# Nanobody recognition of a winged helix-turn-helix regulator

The target is a winged helix-turn-helix transcriptional regulator from a Clostridiales bacterium.

Target sequence: MDNQMLRKASRMLKTMADPTRLRILLVLGEGEISVKELCEQLGMEQSAISHQLSVLRRERLVTSRRQGRNSLYAPCDHHIYTLIDQVREHVEEL

Starting nanobody, numbered sequentially along the chain: QVQLQESGGGLVQPGGSLRLSCAASGDTSRIFAVGWYRQSPGKQRELVATIFAFGIVVHVYSVKGRFTISRENAKNAWYLQMNSLKPEDTGVYYCHARDFGGEKSWGQGTQVTVSS

Backbone model:
């Protein structure tokens, strides 16, 4: 097993384990959304949401694109939601 | 495919309370999110509150602190407790579900009227 790959996997999982970042990922599961709309839905300040999004983007969990003056965010791919679904199923068995 | 049935709407005075229920049937095992939306006369349908997997809840600012969304796992039912109701809360309230496969379902709606 590559020690660098294990650390990268561990870092990704730690990033997902944060409750605020998990909430962001769940809301993004509904589709592409602006920072403004995320702030409204999650009841958080724009600077706090932008910080969390930058962390998620650095770990390649979300992507962004510009639309005019707005940044729109989306999940990077569907793999994380398959993982989240398995975690949900496991937790609900408890 | 999930089927949704709302109940609990009605006429209430300002300051009053109502509890809306959404019962789900069909293939409910993969539900990702259940939300309540409302539509006032002449306006677009708008999000009120959503509860996601893991019990994570979002509300719009206008109802935060007054409305509470919850889930009863044993009954495949979701509730919207509406307190301190205002005339501007009047509208048709719809239950909406999305599953992990991306399938969406809407209920038929239940009327809420807040009037003195």
């Amino acid at each position: 097993m590559d020690n660098q790959m294990l650390r990268k996997a561990s870092r990704m999982l730690k990033t997902m384990a944060d409750p605020t970042r998990l909430r962001i990922l769940l809301v993004l599961g509904e589709g592409e959304i602006s920072v403004k709309e995320l702030c409204e839905q999650l009841g958080m300040e724009q600077s706090a949401i932008s910080h969390q999004l930058s962390v998620l983007r650095r770990e390649r969990l979300v992507t962004s694109r510009r639309q005019g003056r707005n940044s729109l965010y989306a999940p990077c791919d569907h793999h994380i939601y398959t993982l989240i679904d398995q975690v949900r199923e496991h937790v609900e068995e408890l | 495919q999930v089927q949704l049935q709302e109940s609990g709407g009605g006429l209430v005075q300002p300051g009053g309370s109502l509890r809306l229920s959404c019962a789900a049937s069909g293939d409910t095992s993969r539900i990702f999110a259940v939300g309540w939306y409302r539509q006032s006369p002449g306006k677009q349908r708008e999000l009120v509150a959503t509860i996601f997997a893991f019990g994570i809840v979002v509300h719009v600012y206008s109802v935060k602190g007054r409305f509470t969304i919850s889930r009863e796992n044993a009954k495949n039912a979701w509730y919207l407790q509406m307190n301190s109701l205002k005339p501007e809360d009047t509208g048709v309230y719809y239950c909406h579900a999305r599953d992990f496969g991306g399938e969406k379902s809407w209920g038929q709606g239940t009327q809420v009227t807040v009037s003195s």

However plausible they may look, all structures and binding effects described here were computed, not measured.

## 1. F100D

The edit F100D, in the nanobody's CDR3, was predicted to impair binding. It exchanged an aromatic ring for a small, negatively charged side chain. Neither this variant nor the starting design could be placed reliably on the target, so contacts offered no explanation. The starting design remained the current lead.

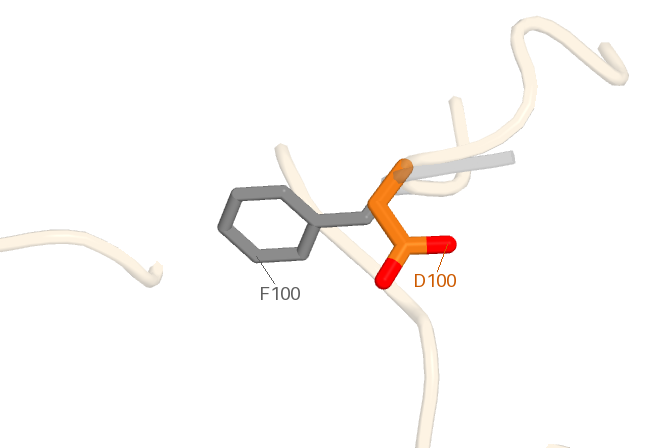
F100D, with the old binder laid onto the new pose, the old side chain gray and the new one orange; target residues, blue in these close-ups, are too distant to be drawn. Only one of the repeated predictions is pictured each time, with dashes for its possible hydrogen bonds; the text goes by what most predictions agree on, which may be fewer bonds.

## 2. I56A

With I56A in CDR2, predicted affinity was lower than for the current lead. Alanine offers much less nonpolar surface than isoleucine, but the binding mode was too uncertain to show whether this mattered. I56 was retained.

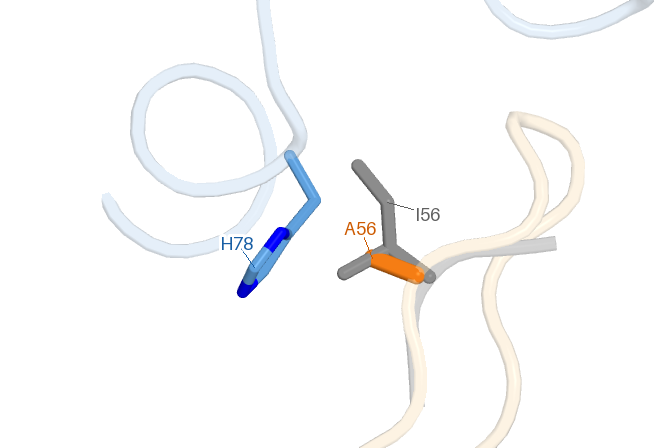
I56A and target H78, with the old binder laid onto the new pose.

## 3. T50V

T50V, also in CDR2, ranked worse than the current lead. Valine preserves the shape of threonine while replacing its hydroxyl with a methyl group. No dependable model of the complex emerged to explain the result, and the edit was dropped.

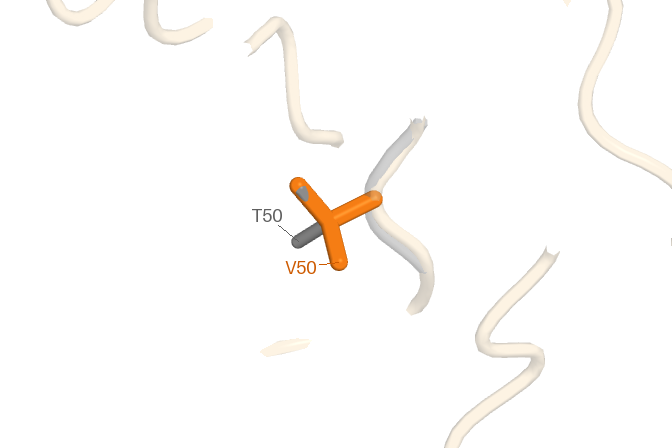
T50V, with the old binder laid onto the new pose and no target residue near enough to draw.

## 4. F32W and F54Y

The combination of F32W in CDR1 and F54Y in CDR2 was computed to be unfavorable. One edit enlarged a ring and the other added a hydroxyl. With the pose still unresolved, neither could be linked to the decline, and both phenylalanines stayed.

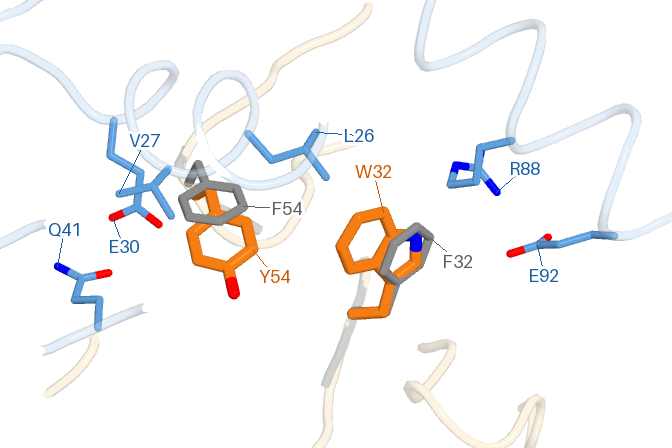
F32W and F54Y with target L26, V27, E30, Q41, R88 and E92, the old binder laid onto the new pose.

## 5. F54W and I56Y

A variant carrying F54W and I56Y scored below the current lead. Both edits added aromatic bulk to CDR2, but the nanobody's placement remained uncertain and the cause could not be traced. Neither was kept.

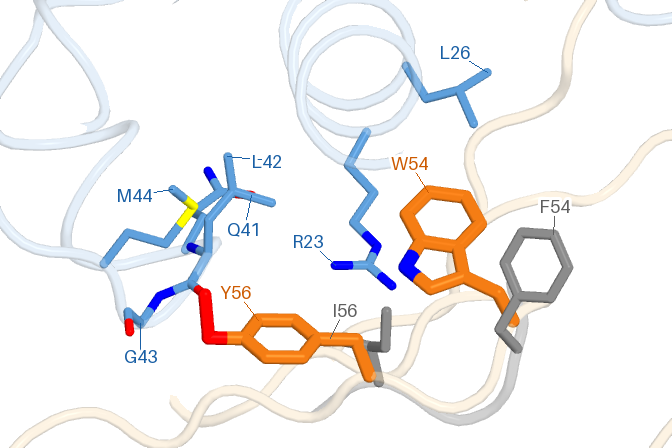
F54W and I56Y with target R23, L26, Q41, L42, G43 and M44, the old binder laid onto the new pose.

## 6. A53V

A53V in CDR2 was predicted to improve binding. The nanobody now adopted a credible pose, in which V53 grazed target L26 and R88. Such light contact hardly explained the gain by itself. The branched side chain may have added a little nonpolar packing while steadying the loop. This variant became the current lead.

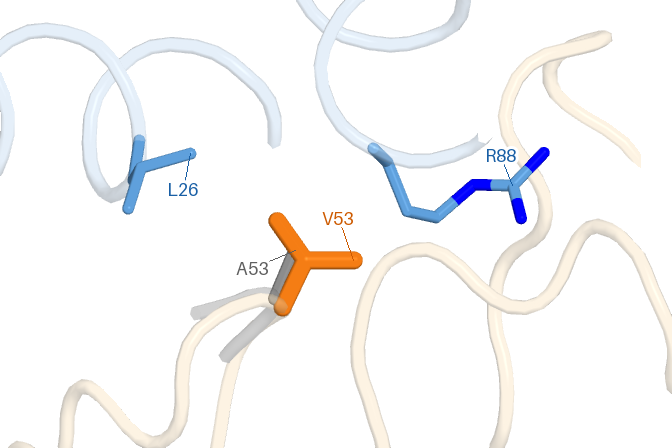
A53V with target L26 and R88.

## 7. F100W

Predicted affinity was far lower with F100W in CDR3. In the current lead, F100 rested against target Y81, I84, D85 and R88, a helical surface where a phenyl ring can meet both hydrophobic residues and the carbon stems of charged ones. With tryptophan, the model no longer settled on a pose. The larger ring may have been too bulky for this site, and F100 was retained.

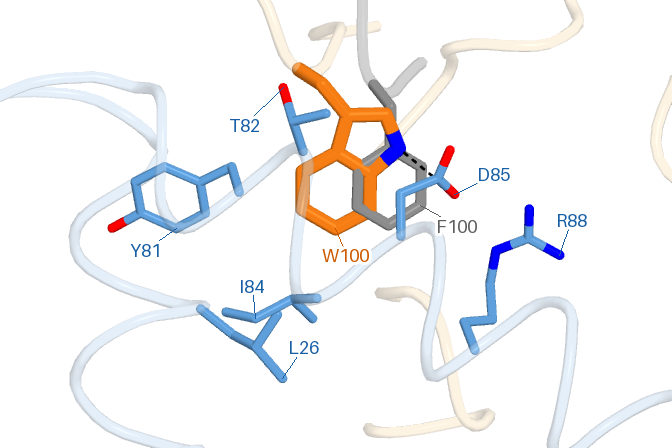
F100W with target L26, Y81, T82, I84, D85 and R88.

## 8. I56L and G102L

Together, I56L in CDR2 and G102L in CDR3 ranked better than the current lead. L56 lay against target R23 and L26, as isoleucine had. G102 had made no lasting contact, whereas L102 reached target G29 and Y81. A glycine on the target leaves room for a close approach, and a tyrosine ring is a good partner for leucine.

Elsewhere, nanobody L47 came to rest on target Q41, and nanobody R98 formed a hydrogen bond to the backbone of target E30. The added CDR3 packing was a plausible source of the gain, although the edits were not tested separately. Both were carried forward.

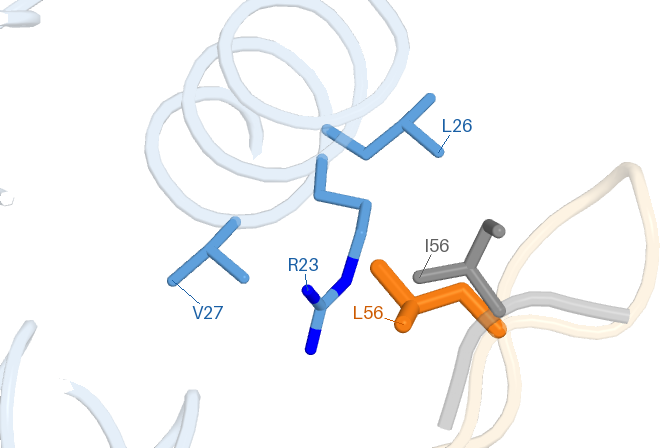
I56L with target R23, L26 and V27.

## 9. V58T

V58T in CDR2 left predicted affinity essentially unchanged. Threonine leaned on target Q41 just as valine had. The two side chains are similar in size and both branch at the beta carbon, suggesting that a hydroxyl was tolerable here when the shape was preserved. The current lead kept V58.

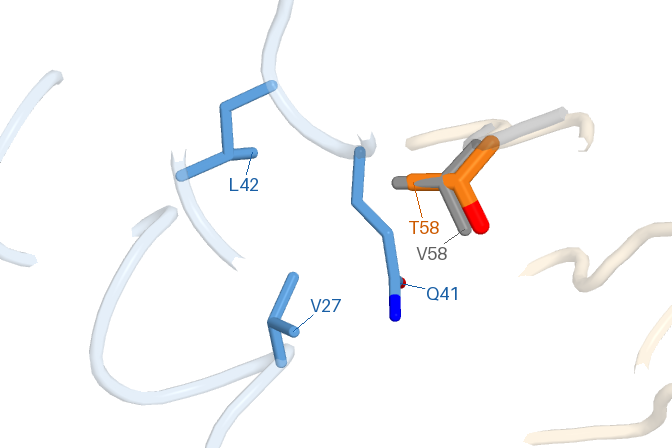
V58T with target V27, Q41 and L42.

## 10. R30Y and G101L

The pairing of R30Y in CDR1 with G101L in CDR3 scored far below the current lead. Nanobody R30 had formed a salt bridge with target D85, while Y30 found no stable partner. L101 touched target H78, where glycine had made no persistent contact, and nanobody T50 gained a hydrogen bond to target E30.

These new contacts evidently did not compensate for what was lost. Tyrosine may have suited position 30 poorly, or replacing the flexible G101 may have strained CDR3. The variant could not distinguish these possibilities, and both edits were discarded.

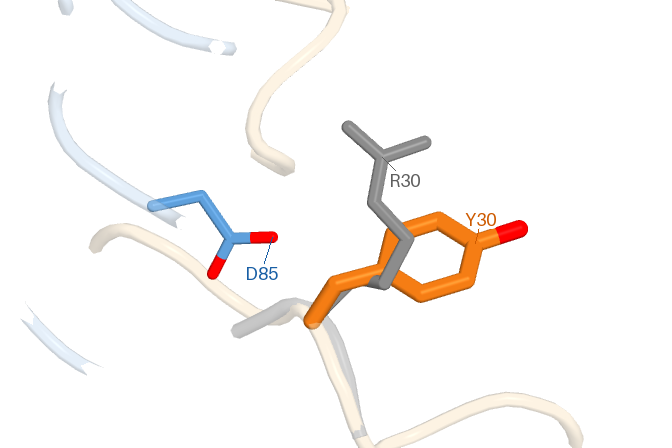
R30Y with target D85.

## 11. F32Q and T50N

F32Q in CDR1, combined with T50N in CDR2, was computed to be strongly unfavorable. F32 had covered target L26, G29 and Y81, while T50 had only brushed target E30. After the edits, no reliable pose remained. Putting a polar amide in place of a ring on this largely nonpolar patch was a likely cost, though T50N may also have contributed. The current lead was unchanged.

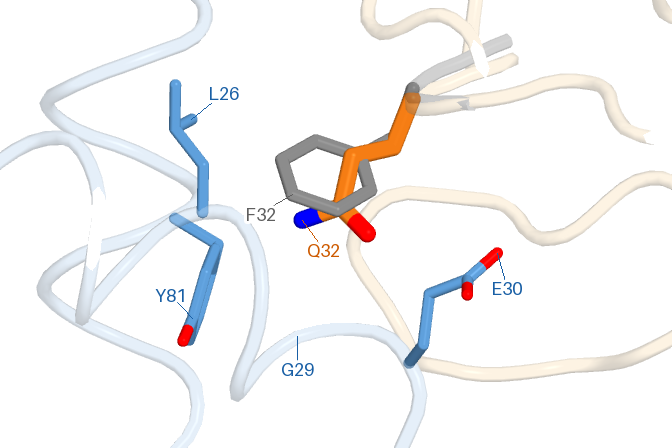
F32Q with target L26, G29, E30 and Y81, the variant laid onto the earlier design's pose.

## 12. A33S

Predicted affinity was higher with A33S in CDR1. Alanine had made only glancing contact with target E30, whereas serine formed a hydrogen bond to it. A glutamate at an interface benefits from donors that replace the water it gives up, and serine probably supplied one with very little added bulk. This variant became the current lead.

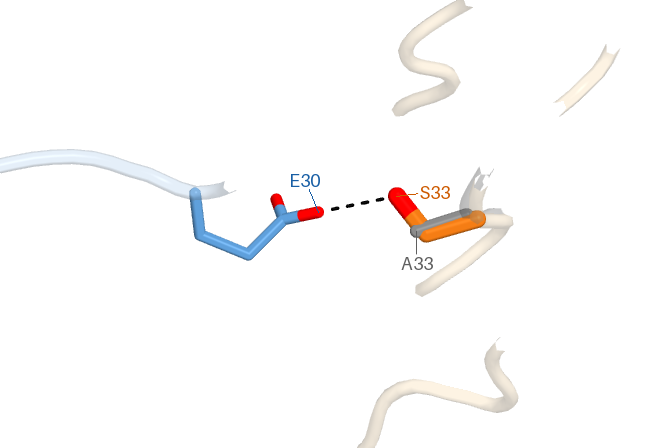
A33S with target E30.

## 13. V58N

V58N in CDR2 ranked far worse than the current lead. Asparagine maintained the contact with target Q41 and added a hydrogen bond to it, so the contacts did not explain the decline. Since threonine had been tolerated, polarity alone was an unlikely cause. The beta-branched shape common to valine and threonine may have supported the local backbone, or the amide may have been costly to strip of water. V58 stayed.

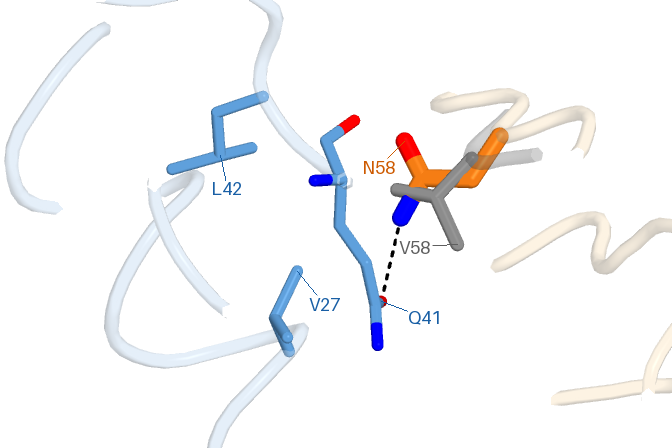
V58N with target V27, Q41 and L42.

## 14. S33Q

S33Q in CDR1 was predicted to impair binding severely. The serine's hydrogen bond to target E30 disappeared, and glutamine made only marginal contact with that residue. A new hydrogen bond between the backbone of nanobody S29 and target R88 did not offset the loss. Glutamine can also donate hydrogen bonds, but it was probably too long to present its amide at a site where alanine and serine had fitted. S33 was retained.

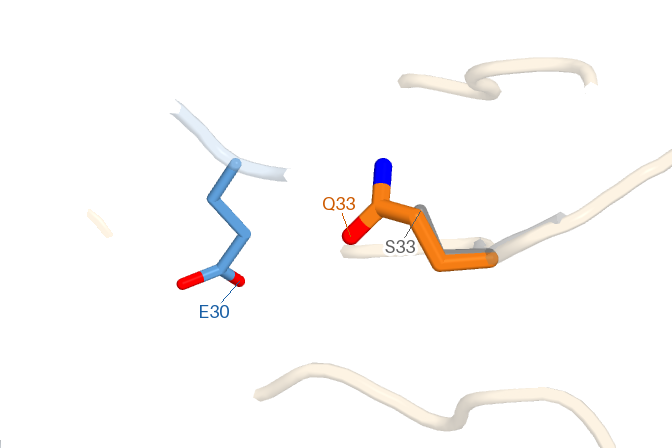
S33Q with target E30.

## 15. F100Y and L102Y

With F100Y and L102Y together in CDR3, predicted affinity was much lower. Y100 still lay on target Y81, I84 and D85 but lost the contact with R88. Y102 kept target H78 and Y81 but no longer reached G29, which leucine had also covered. The larger, hydroxyl-bearing side chains apparently fitted this surface less closely. That reading agreed with the result for F100W, although the penalty could not be divided between the edits. Neither was adopted.

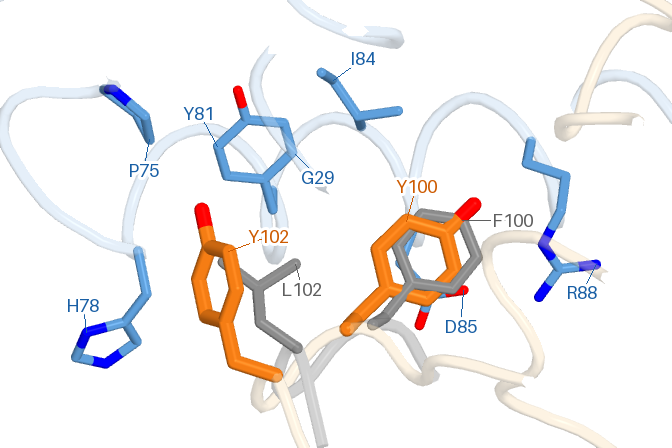
F100Y and L102Y with target G29, P75, H78, Y81, I84, D85 and R88.

## 16. F32Y and L56P

A variant with F32Y in CDR1 and L56P in CDR2 scored far below the current lead. Y32 stayed against target L26 and formed a hydrogen bond to its backbone, but left G29 and Y81. P56 kept target R23 and lost L26.

The whole nanobody also shifted. Its S33 and F52 lost their interactions with target E30, and its R98 lost a hydrogen bond to the backbone of target G29. Instead, nanobody Y37 and R98 formed hydrogen bonds to target Q41, and nanobody V58 met target L42. Either the added hydroxyl or proline's constraint on the backbone could have prompted this rearrangement, and both edits were dropped.

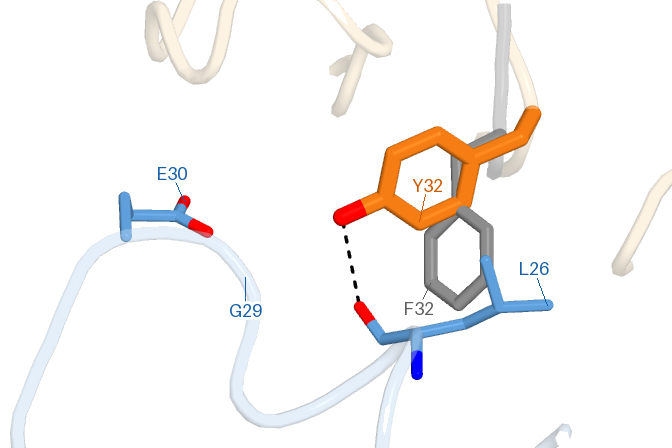
F32Y with target L26, G29 and E30, the old binder laid onto the new pose.

## 17. F32I

On its own, F32I in CDR1 was computed to be highly unfavorable. Isoleucine preserved the contacts with target L26 and Y81 but not with G29, and nanobody R98 lost its salt bridge to target E30. Hydrophobicity alone therefore seemed insufficient. A flat phenyl ring probably fitted over the glycine better than a branched chain, and may have helped hold neighboring contacts in place. F32 was kept.

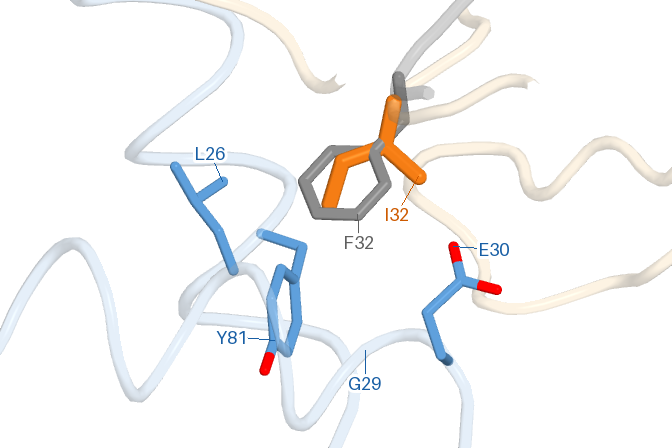
F32I with target L26, G29, E30 and Y81.

## 18. R30K and I31Y

R30K and I31Y, adjacent edits in CDR1, together scored above the current lead. The local contacts did not explain why. Nanobody R30 had formed a salt bridge with target D85, whereas K30 lay against target R88, bringing positive charges close together. Y31, like I31, had no sustained contact with the target.

Elsewhere in the nanobody, framework Y37 gained a hydrogen bond to target E30, V53 settled more firmly on target L26, and framework Y61 met target E40, while F100 lost contact with target Y81. The benefit may have come indirectly from this adjusted fit, and could not be assigned to either edit. Both were carried forward.

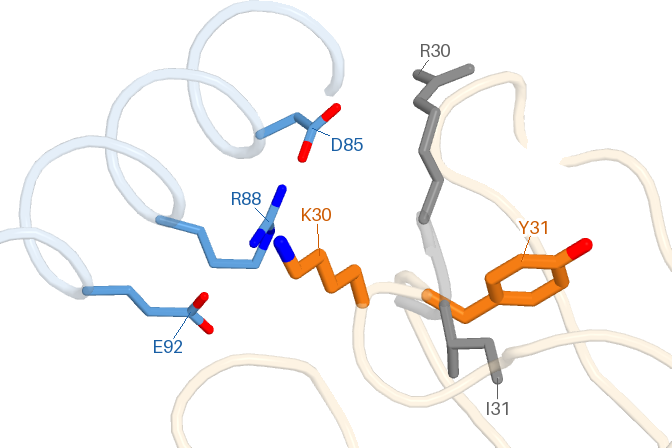
R30K and I31Y with target D85, R88 and E92.

## The resulting design

The best design overall carried R30K, I31Y, A33S, A53V, I56L and G102L. Its predicted affinity was far higher than that of the starting nanobody, and its interface was modelled with confidence.

Final sequence: QVQLQESGGGLVQPGGSLRLSCAASGDTSKYFSVGWYRQSPGKQRELVATIFVFGLVVHVYSVKGRFTISRENAKNAWYLQMNSLKPEDTGVYYCHARDFGLEKSWGQGTQVTVSS

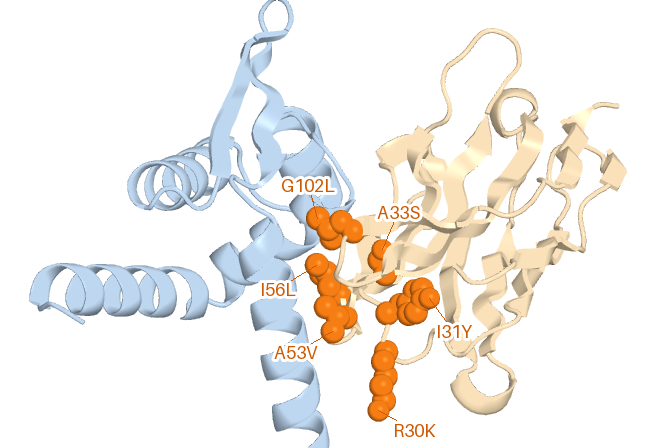
The final complex, with the target pale blue, the binder pale orange and the side chains that differ from the start as orange spheres.

## What the predictions favor against this target

The predictions favored closely fitted nonpolar side chains on the target's helices. Nanobody F32 covered target L26, G29 and Y81, while F52, V53 and L56 also gathered around target L26. Nanobody F54 and F100 lay against target I84 and R88, and L102 spanned target G29, H78 and Y81. Phenylalanine was preferred at positions 32 and 100, and valine over alanine at 53. The leucines at 56 and 102 were supported as a pair.

Target E30 was the polar center of the interface. It formed hydrogen bonds with nanobody S33, Y37 and H96, and both a backbone hydrogen bond and a salt bridge with R98. Position 33 favored a short donor. Beside target Q41, nanobody position 58 accepted a compact, beta-branched residue, either valine or threonine. The salt bridge from nanobody position 30 to target D85 appeared dispensable.

The computed results argued against tryptophan at nanobody position 100, isoleucine at 32, glutamine at 33 and asparagine at 58. Tyrosine at 32, 100 or 102 and proline at 56 also warrant caution, although they appeared only in paired edits. An added hydrogen bond was no guarantee of higher predicted affinity: the favored designs satisfied target E30 while preserving the close packing around it.